User: Which surface of the target does this minibinder cover? The target is 3-hydroxyacyl-ACP dehydratase from Bacteroidota, and the binder has 72 residues.

Target: MNDFYSIEYLLREPNSFSCKIAFNTQHDIFKGHFPSQPVVPGVCMMQMVKELLEQQVDKNLWMRNAGQVKFLQLITPDVQPVINVSWQQEGKELNVNASFKNETADLFKLSGNFETK

Starting binder: QAELRAAVLELLEHPPDVDLTLKPLSRTDEVIVYDGRITFDLGGRRRTFDVILAYEIGAVRMRVLSAREVPQ

This is the structural model for those sequences.
Amino acid sequence: MNDFYSIEYLLREPNSFSCKIAFNTQHDIFKGHFPSQPVVPGVCMMQMVKELLEQQVDKNLWMRNAGQVKFLQLITPDVQPVINVSWQQEGKELNVNASFKNETADLFKLSGNFETK
Amino acid sequence: QAELRAAVLELLEHPPDVDLTLKPLSRTDEVIVYDGRITFDLGGRRRTFDVILAYEIGAVRMRVLSAREVPQ
């Protein structure tokens, strides 16, 4: 997703990272979702996890399955969530847990299996 | 059926309090097709649907190919 978000900071551990995200509030995605109340689409949250993980592991990935995807609260483009991602590598597969959080609540959770292309 | 597919798509794009699971059915370089199960509040109660979803990788777009309510 070109220019949809930017990383304000990122902290990396061997098998996890945490980053704070700012959305581009002028992005065309928000014009389509929705002019009266812009929201981050659920598919964009899943795609952000994939993109951020690819950057950190330097591999092309696809999400094979997801045992749990929880959309807990709407995210408006003015929110700057902290995204946490952790994984366990088993061969070509990564078993991933991810969350988006604000100061008070979990906004999104994903548990899934990603595979190198 | 088209109305149900549109409602499911809208929830994936505008998702308060939605649970989803995904299993792969097929993958090409351009599209992943998932067998999914989606649960959300509708009409004052929690309802669950089996769905077939197509994720268009380059476009970052989910399409709902089918949806069918799971009986409680």
């Amino acid at each position: 997703m070109n220019d949809f978000y930017s990383i304000e900071y990122l902290l990396r551990e061997p098998n996890s990272f945490s980053c704070k995200i700012a959305f581009n509030t002028q992005h065309d995605i928000f014009k389509g979702h929705f002019p009266s109340q812009p929201v981050v689409p659920g598919v964009c949250m899943m795609q952000m996890v994939k993109e951020l993980l690819e950057q950190q592991v330097d591999k092309n990935l696809w999400m094979r399955n997801a045992g749990q995807v929880k959309f807990l609260q709407l995210i408006t483009p003015d929110v700057q969530p902290v995204i946490n991602v952790s994984w366990q590598q088993e061969g070509k597969e990564l078993n991933v847990n991810a969350s988006f959080k604000n100061e008070t609540a979990d906004l999104f959770k994903l548990s899934g299996n990603f595979e190198t292309k | 059926q088209a109305e149900l597919r549109a409602a499911v798509l809208e929830l994936l794009e505008h998702p308060p309090d939605v649970d989803l699971t995904l299993k792969p059915l097929s993958r090409t370089d351009e599209v992943i097709v998932y067998d999914g199960r989606i649960t959300f509040d509708l009409g004052g109660r929690r309802r669950t649907f089996d769905v077939i979803l197509a994720y268009e990788i380059g476009a970052v777009r989910m399409r709902v190919l089918s949806a069918r309510e799971v009986p409680q």

Model: It covers an exposed strand running from W62 to F71 of the target, along with a neighboring helix bearing V43 and Q47 and the loops around F34 and L74. The binder's first strand lies along that target strand and shares backbone hydrogen bonds with it. Its helix, the following loop and its other strands meet the surrounding surface. The structures are models, and every effect on binding is computed from them rather than measured.

User: What happens with P to A at position 24 of the binder?

Model: Computed binding goes up, and this becomes the working design. In the first strand, P24 rests against the target's R64 and N65. Alanine instead touches W62 and R64 and forms a backbone hydrogen bond with R64. Proline has no amide hydrogen to donate, so replacing it probably lets the strand pairing extend farther.

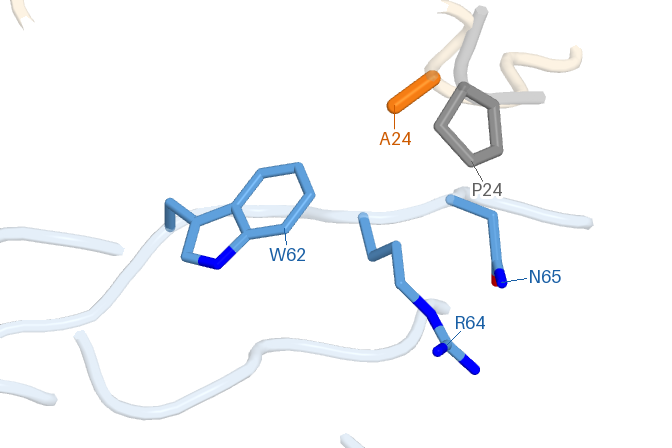
P to A at position 24, with the old side chain in gray, the new one in orange, and target residues W62, R64 and N65 in blue. Each close-up shows one of several predicted models, with close polar atoms joined by dashes; the text follows the consensus of the predictions, so the two can differ.

User: And I to P at position 32?

Model: That design ranks lower, so I32 stays. Isoleucine reaches from the second strand to the target's W62, whereas proline has no lasting target contact. Losing that nonpolar contact and disturbing the strand could both contribute, even though binder Y34 gains a contact with target M63.

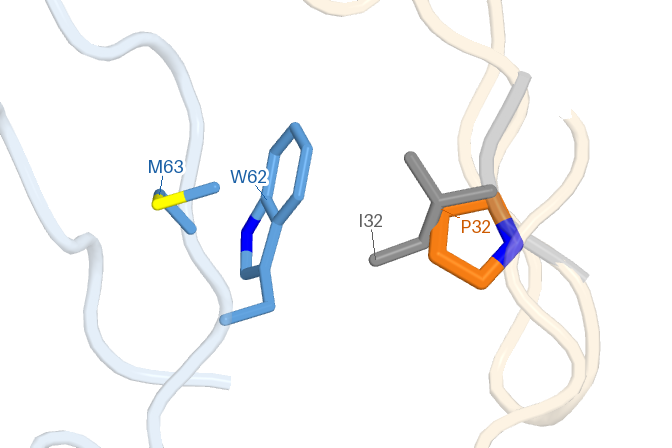
I to P at position 32, with target W62 and M63.

User: How does P to V at position 15 fare?

Model: It is predicted to be neutral and is not carried forward. In the loop after the binder's helix, proline lies against target F71, while valine only grazes L74. This version of the binder seems to tolerate the exchange.

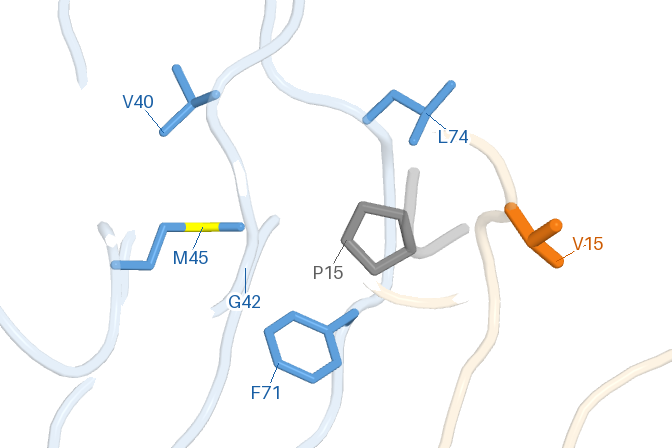
P to V at position 15, with target V40, G42, M45, F71 and L74.

User: What about G to A at position 58?

Model: The ranking hardly moves, and G58 remains. Neither residue makes a persistent contact with the target from this loop, so the added methyl group presumably has little to act on.

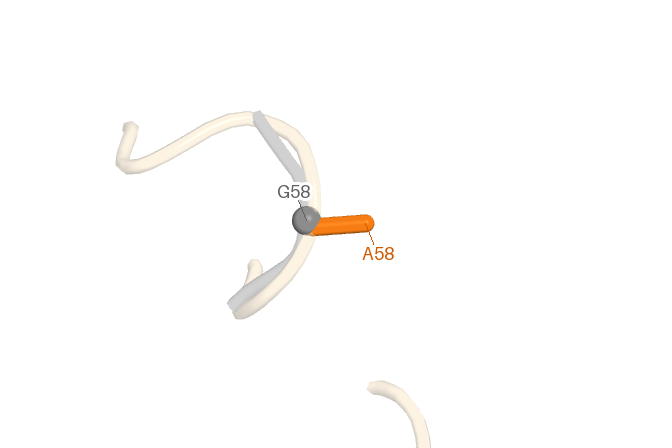
G to A at position 58, with no target residue near enough to show.

User: What does R to P at position 27 do?

Model: It is expected to hurt, so the working design keeps R27. This first-strand arginine touches target W62 but sits near the similarly charged K117. Proline keeps the W62 contact and removes the charge, while binder P15 and Y34 gain contacts with target G42 and M63, respectively. Those changes do not explain the drop; proline's poor fit to a strand backbone may.

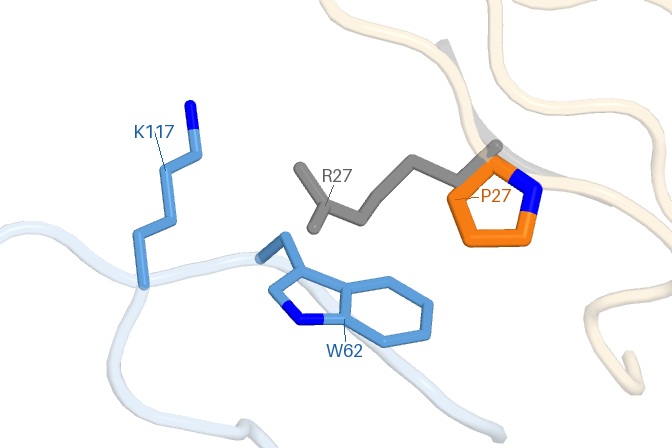
R to P at position 27, with target W62 and K117.

User: And R to E at position 5?

Model: Computed binding is essentially unchanged, and R5 stays. Neither side chain engages the target from this helix position, which probably explains why reversing the charge matters so little.

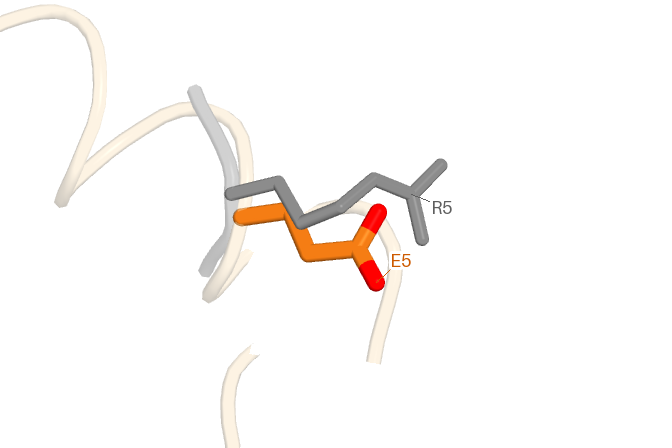
R to E at position 5, with no target residue close enough to draw.

User: How about V to A at position 18?

Model: It scores level with the working design, which retains V18. Both residues make the first strand's backbone hydrogen bond with target F71 and also nestle against that residue. A methyl group appears to be enough here.

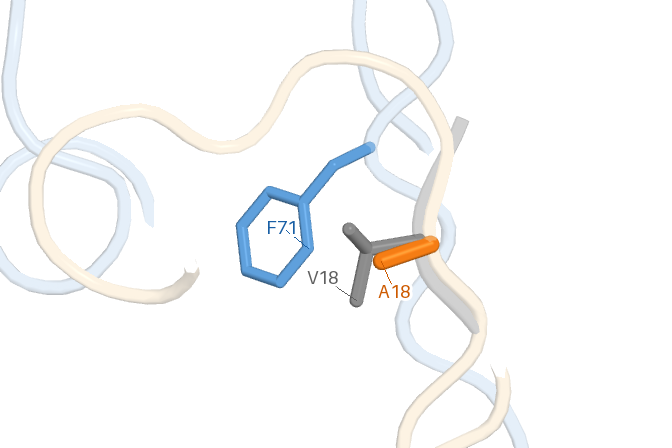
V to A at position 18, with target F71.

User: What follows from Y to S at position 55?

Model: The replacement is predicted to be deleterious and is dropped. From the third strand, tyrosine leans on V43 and hydrogen-bonds to Q47 in the target's helix. The much shorter serine does neither. New contacts from binder Y34 to target M63, and from binder M62 to target M46, apparently fail to compensate.

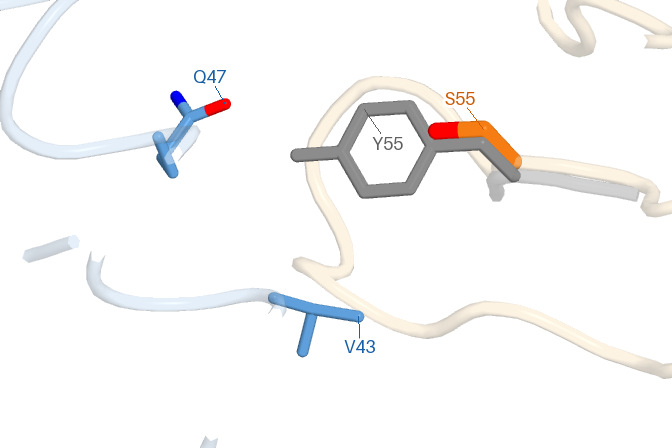
Y to S at position 55, with target V43 and Q47.

User: And Y to F at position 55?

Model: This design ranks about the same, so Y55 stays. Phenylalanine loses the hydrogen bond to target Q47 but preserves the V43 contact, and binder P15 picks up target G42. Taken with the serine result, this suggests that the ring matters more than the hydroxyl.

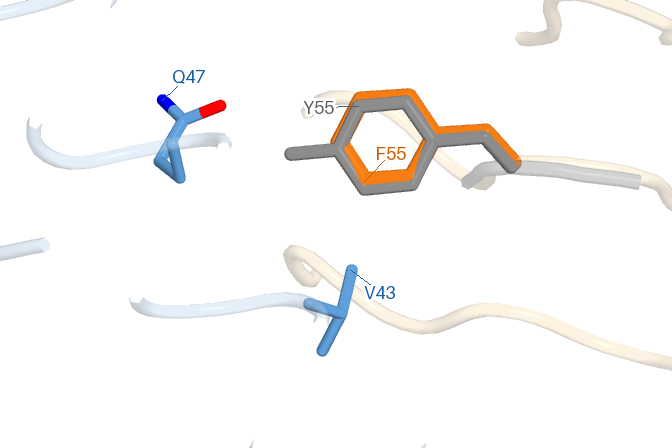
Y to F at position 55, with target V43 and Q47.

User: What happens with I to K at position 32?

Model: It scores far below the working design and is discarded. Lysine still touches target W62, as isoleucine does, and binder Y34 gains a contact with target M63, so the contacts alone do not explain the large drop. One possibility is that a charge is costly where a branched nonpolar side chain sat against the tryptophan.

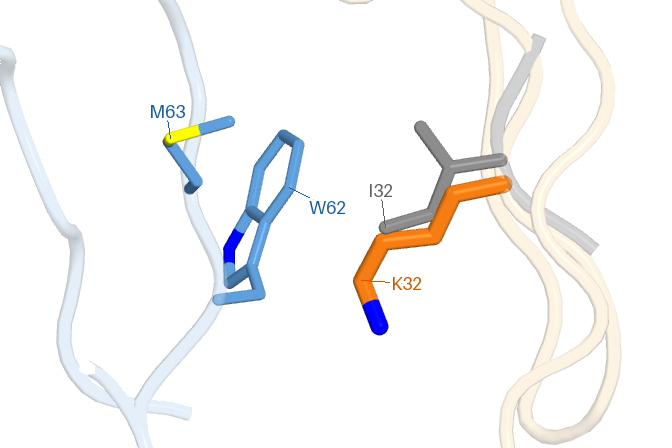
I to K at position 32, with target W62 and M63.

User: How does V to E at position 18 compare?

Model: Computed binding goes down, and valine is kept. Glutamate preserves both the backbone hydrogen bond and the packing with target F71. The likely cost is chemical, since a carboxylate beside an aromatic ring may lose some of its surrounding water without gaining a charged partner.

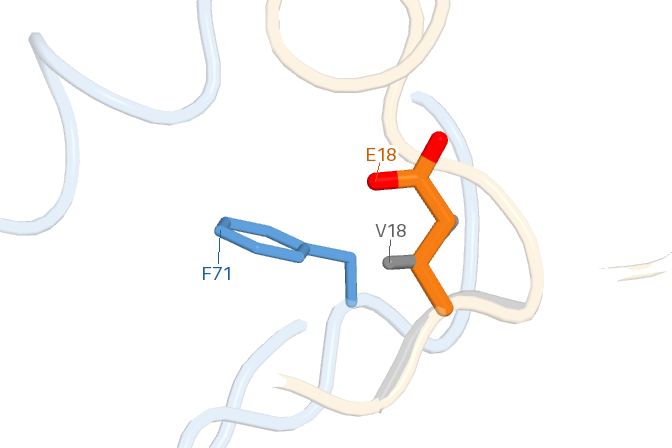
V to E at position 18, with target F71.

User: What about R to N at position 27?

Model: The prediction is neutral, leaving R27 in place. Asparagine maintains the contact with target W62 and removes the positive charge near K117, so that repulsion seems unimportant. It also suggests that proline ranks lower here because of its backbone constraints, since arginine itself is dispensable.

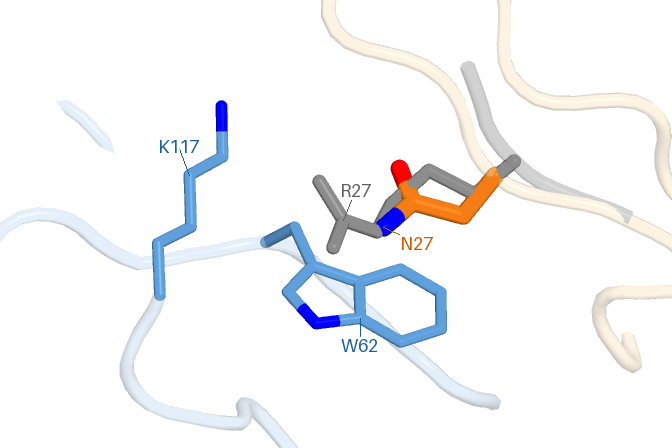
R to N at position 27, with target W62 and K117.

User: And L to A at position 11?

Model: This design ranks higher, so A11 joins A24 in the working design. Neither leucine nor alanine holds a contact with the target from this helix position. Elsewhere, binder P16 gains target Q73, while binder L20 loses target F71. The smaller side chain may let the helix and loop settle differently, but the contacts give no clear cause.

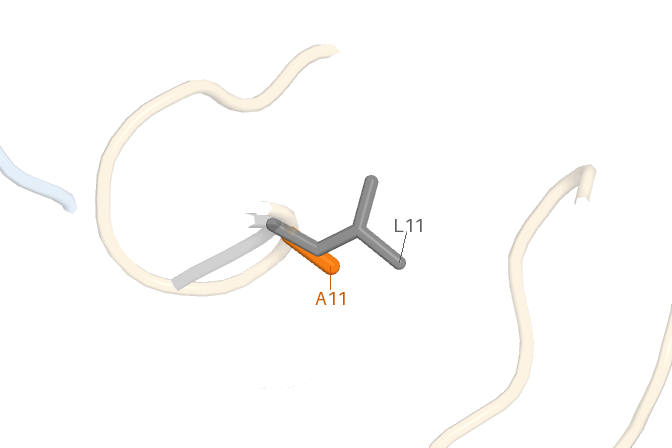
L to A at position 11, with no target residue near enough to show.

User: What does P to L at position 16 do?

Model: It is predicted to be beneficial, and the working design takes on L16 as well. Both residues lie against the target's Q73 and L74 from the binder's loop, and binder L20 regains its contact with target F71. Leucine offers more nonpolar surface and a freer backbone, either of which could improve the fit.

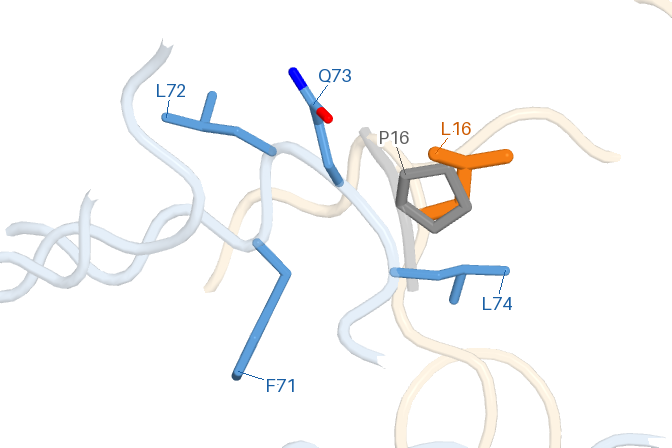
P to L at position 16, with target F71, L72, Q73 and L74.

User: How about H to M at position 14?

Model: It is expected neither to help nor to hurt, and H14 stays. This loop histidine touches target F34 and V39, and methionine reaches Q37 and L74 as well. Touching more residues need not raise predicted affinity, perhaps because holding a flexible side chain still has its own cost.

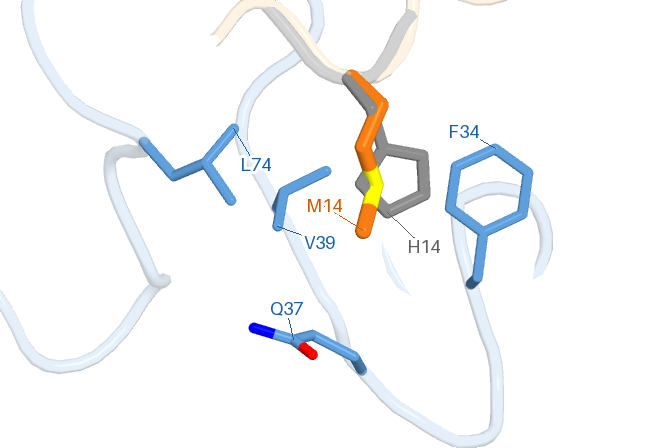
H to M at position 14, with target F34, Q37, V39 and L74.

User: And T to K at position 21?

Model: The two designs score alike, so T21 remains. Either residue sits against target G67 from the first strand. Lysine finds no new partner, so its extra length and charge appear to go unused.

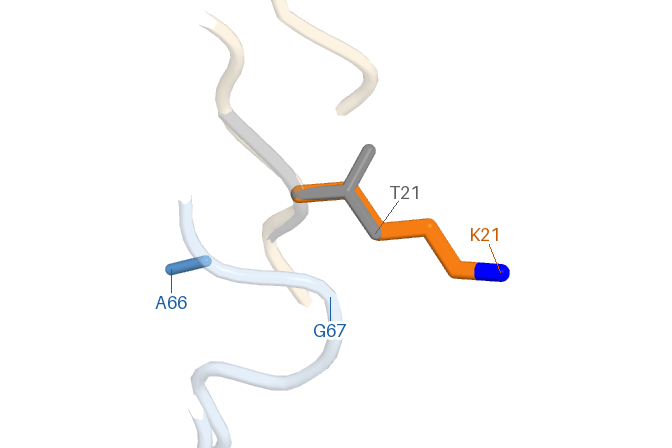
T to K at position 21, with target A66 and G67.

User: What comes of V to F at position 18?

Model: That design scores below the working design and is set aside. Phenylalanine keeps valine's backbone hydrogen bond and packing with target F71, while binder P15 gains contacts with target P41 and G42. No lost contact accounts for the result, but the large ring may crowd the site and shift the loop. With alanine tolerated and glutamate disfavored, the position seems to suit small nonpolar residues.

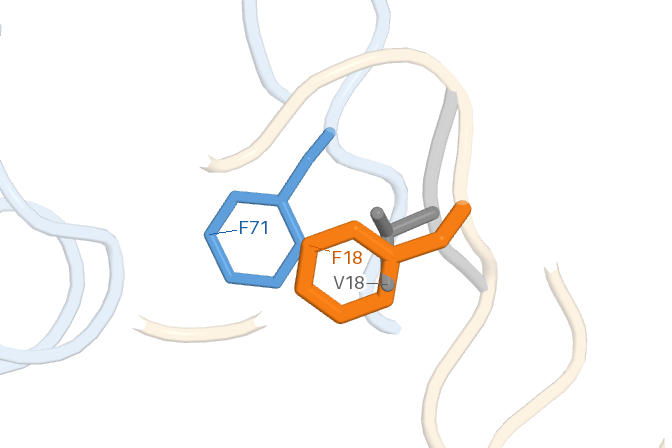
V to F at position 18, with target F71.

User: How does E to D at position 13 fare?

Model: Computed binding holds steady, and E13 is retained. Both acidic residues touch target H33 from the end of the binder's helix, so the extra reach of glutamate seems unnecessary.

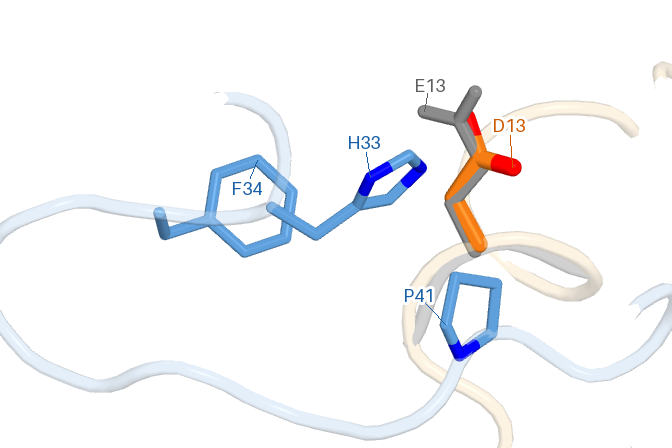
E to D at position 13, with target H33, F34 and P41.

User: What about P to V at position 15 in the current working design?

Model: Here it is expected to hurt, so P15 stays. Valine keeps proline's contact with target F71 and adds G42, but its neighbors lose ground: binder H14, L16 and L20 part from target V39, Q73 and F71, respectively. The same replacement is neutral before A11 and L16 are present. With them, the loop may depend more on proline's rigidity, though neither can be singled out as the cause.

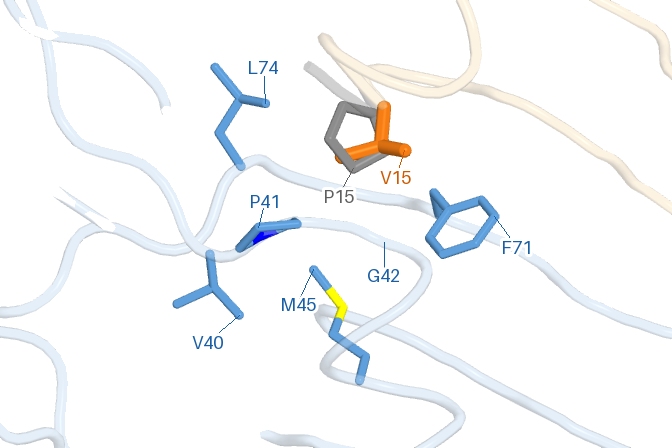
P to V at position 15, with target V40, P41, G42, M45, F71 and L74.

User: Which design ranks highest overall?

Model: It is the one combining P to A at position 24, L to A at position 11 and P to L at position 16. It ranks far above the start, and its interface is predicted with confidence.

Final binder: QAELRAAVLEALEHPLDVDLTLKALSRTDEVIVYDGRITFDLGGRRRTFDVILAYEIGAVRMRVLSAREVPQ

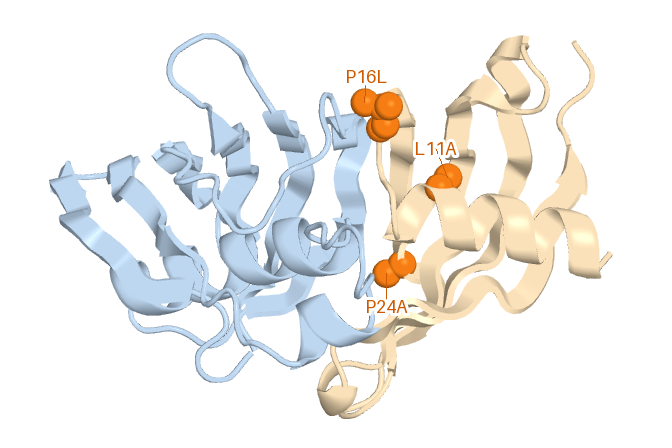
The final complex, with the target in pale blue, the binder in pale orange and the side chains that differ from the start as orange spheres.

User: So what does this target want from a binder?

Model: The predictions favor a strand that pairs along the target from R64 to F71, using the backbones of binder D17, V18, L20, L22 and A24. Along it, binder L20 lies against target V69 and F71, and binder D19 forms a salt bridge with target K70, though no replacement tests either.

Around that strand, they favor a small nonpolar residue at binder position 18 beside target F71, isoleucine at 32 against target W62, and an aromatic ring at 55 against target V43. In the binder's helix and loop, the preferred combination is A11, P15 and L16, with the leucine covering target Q73 and L74. Binder positions 5, 13, 14, 21 and 58 tolerate the replacements tried, and 27 accepts asparagine.

The predictions argue against proline at strand positions 24, 27 and 32, glutamate or a bulky ring at 18, a side chain as short as serine at 55, valine at 15 alongside A11 and L16, and above all lysine at 32.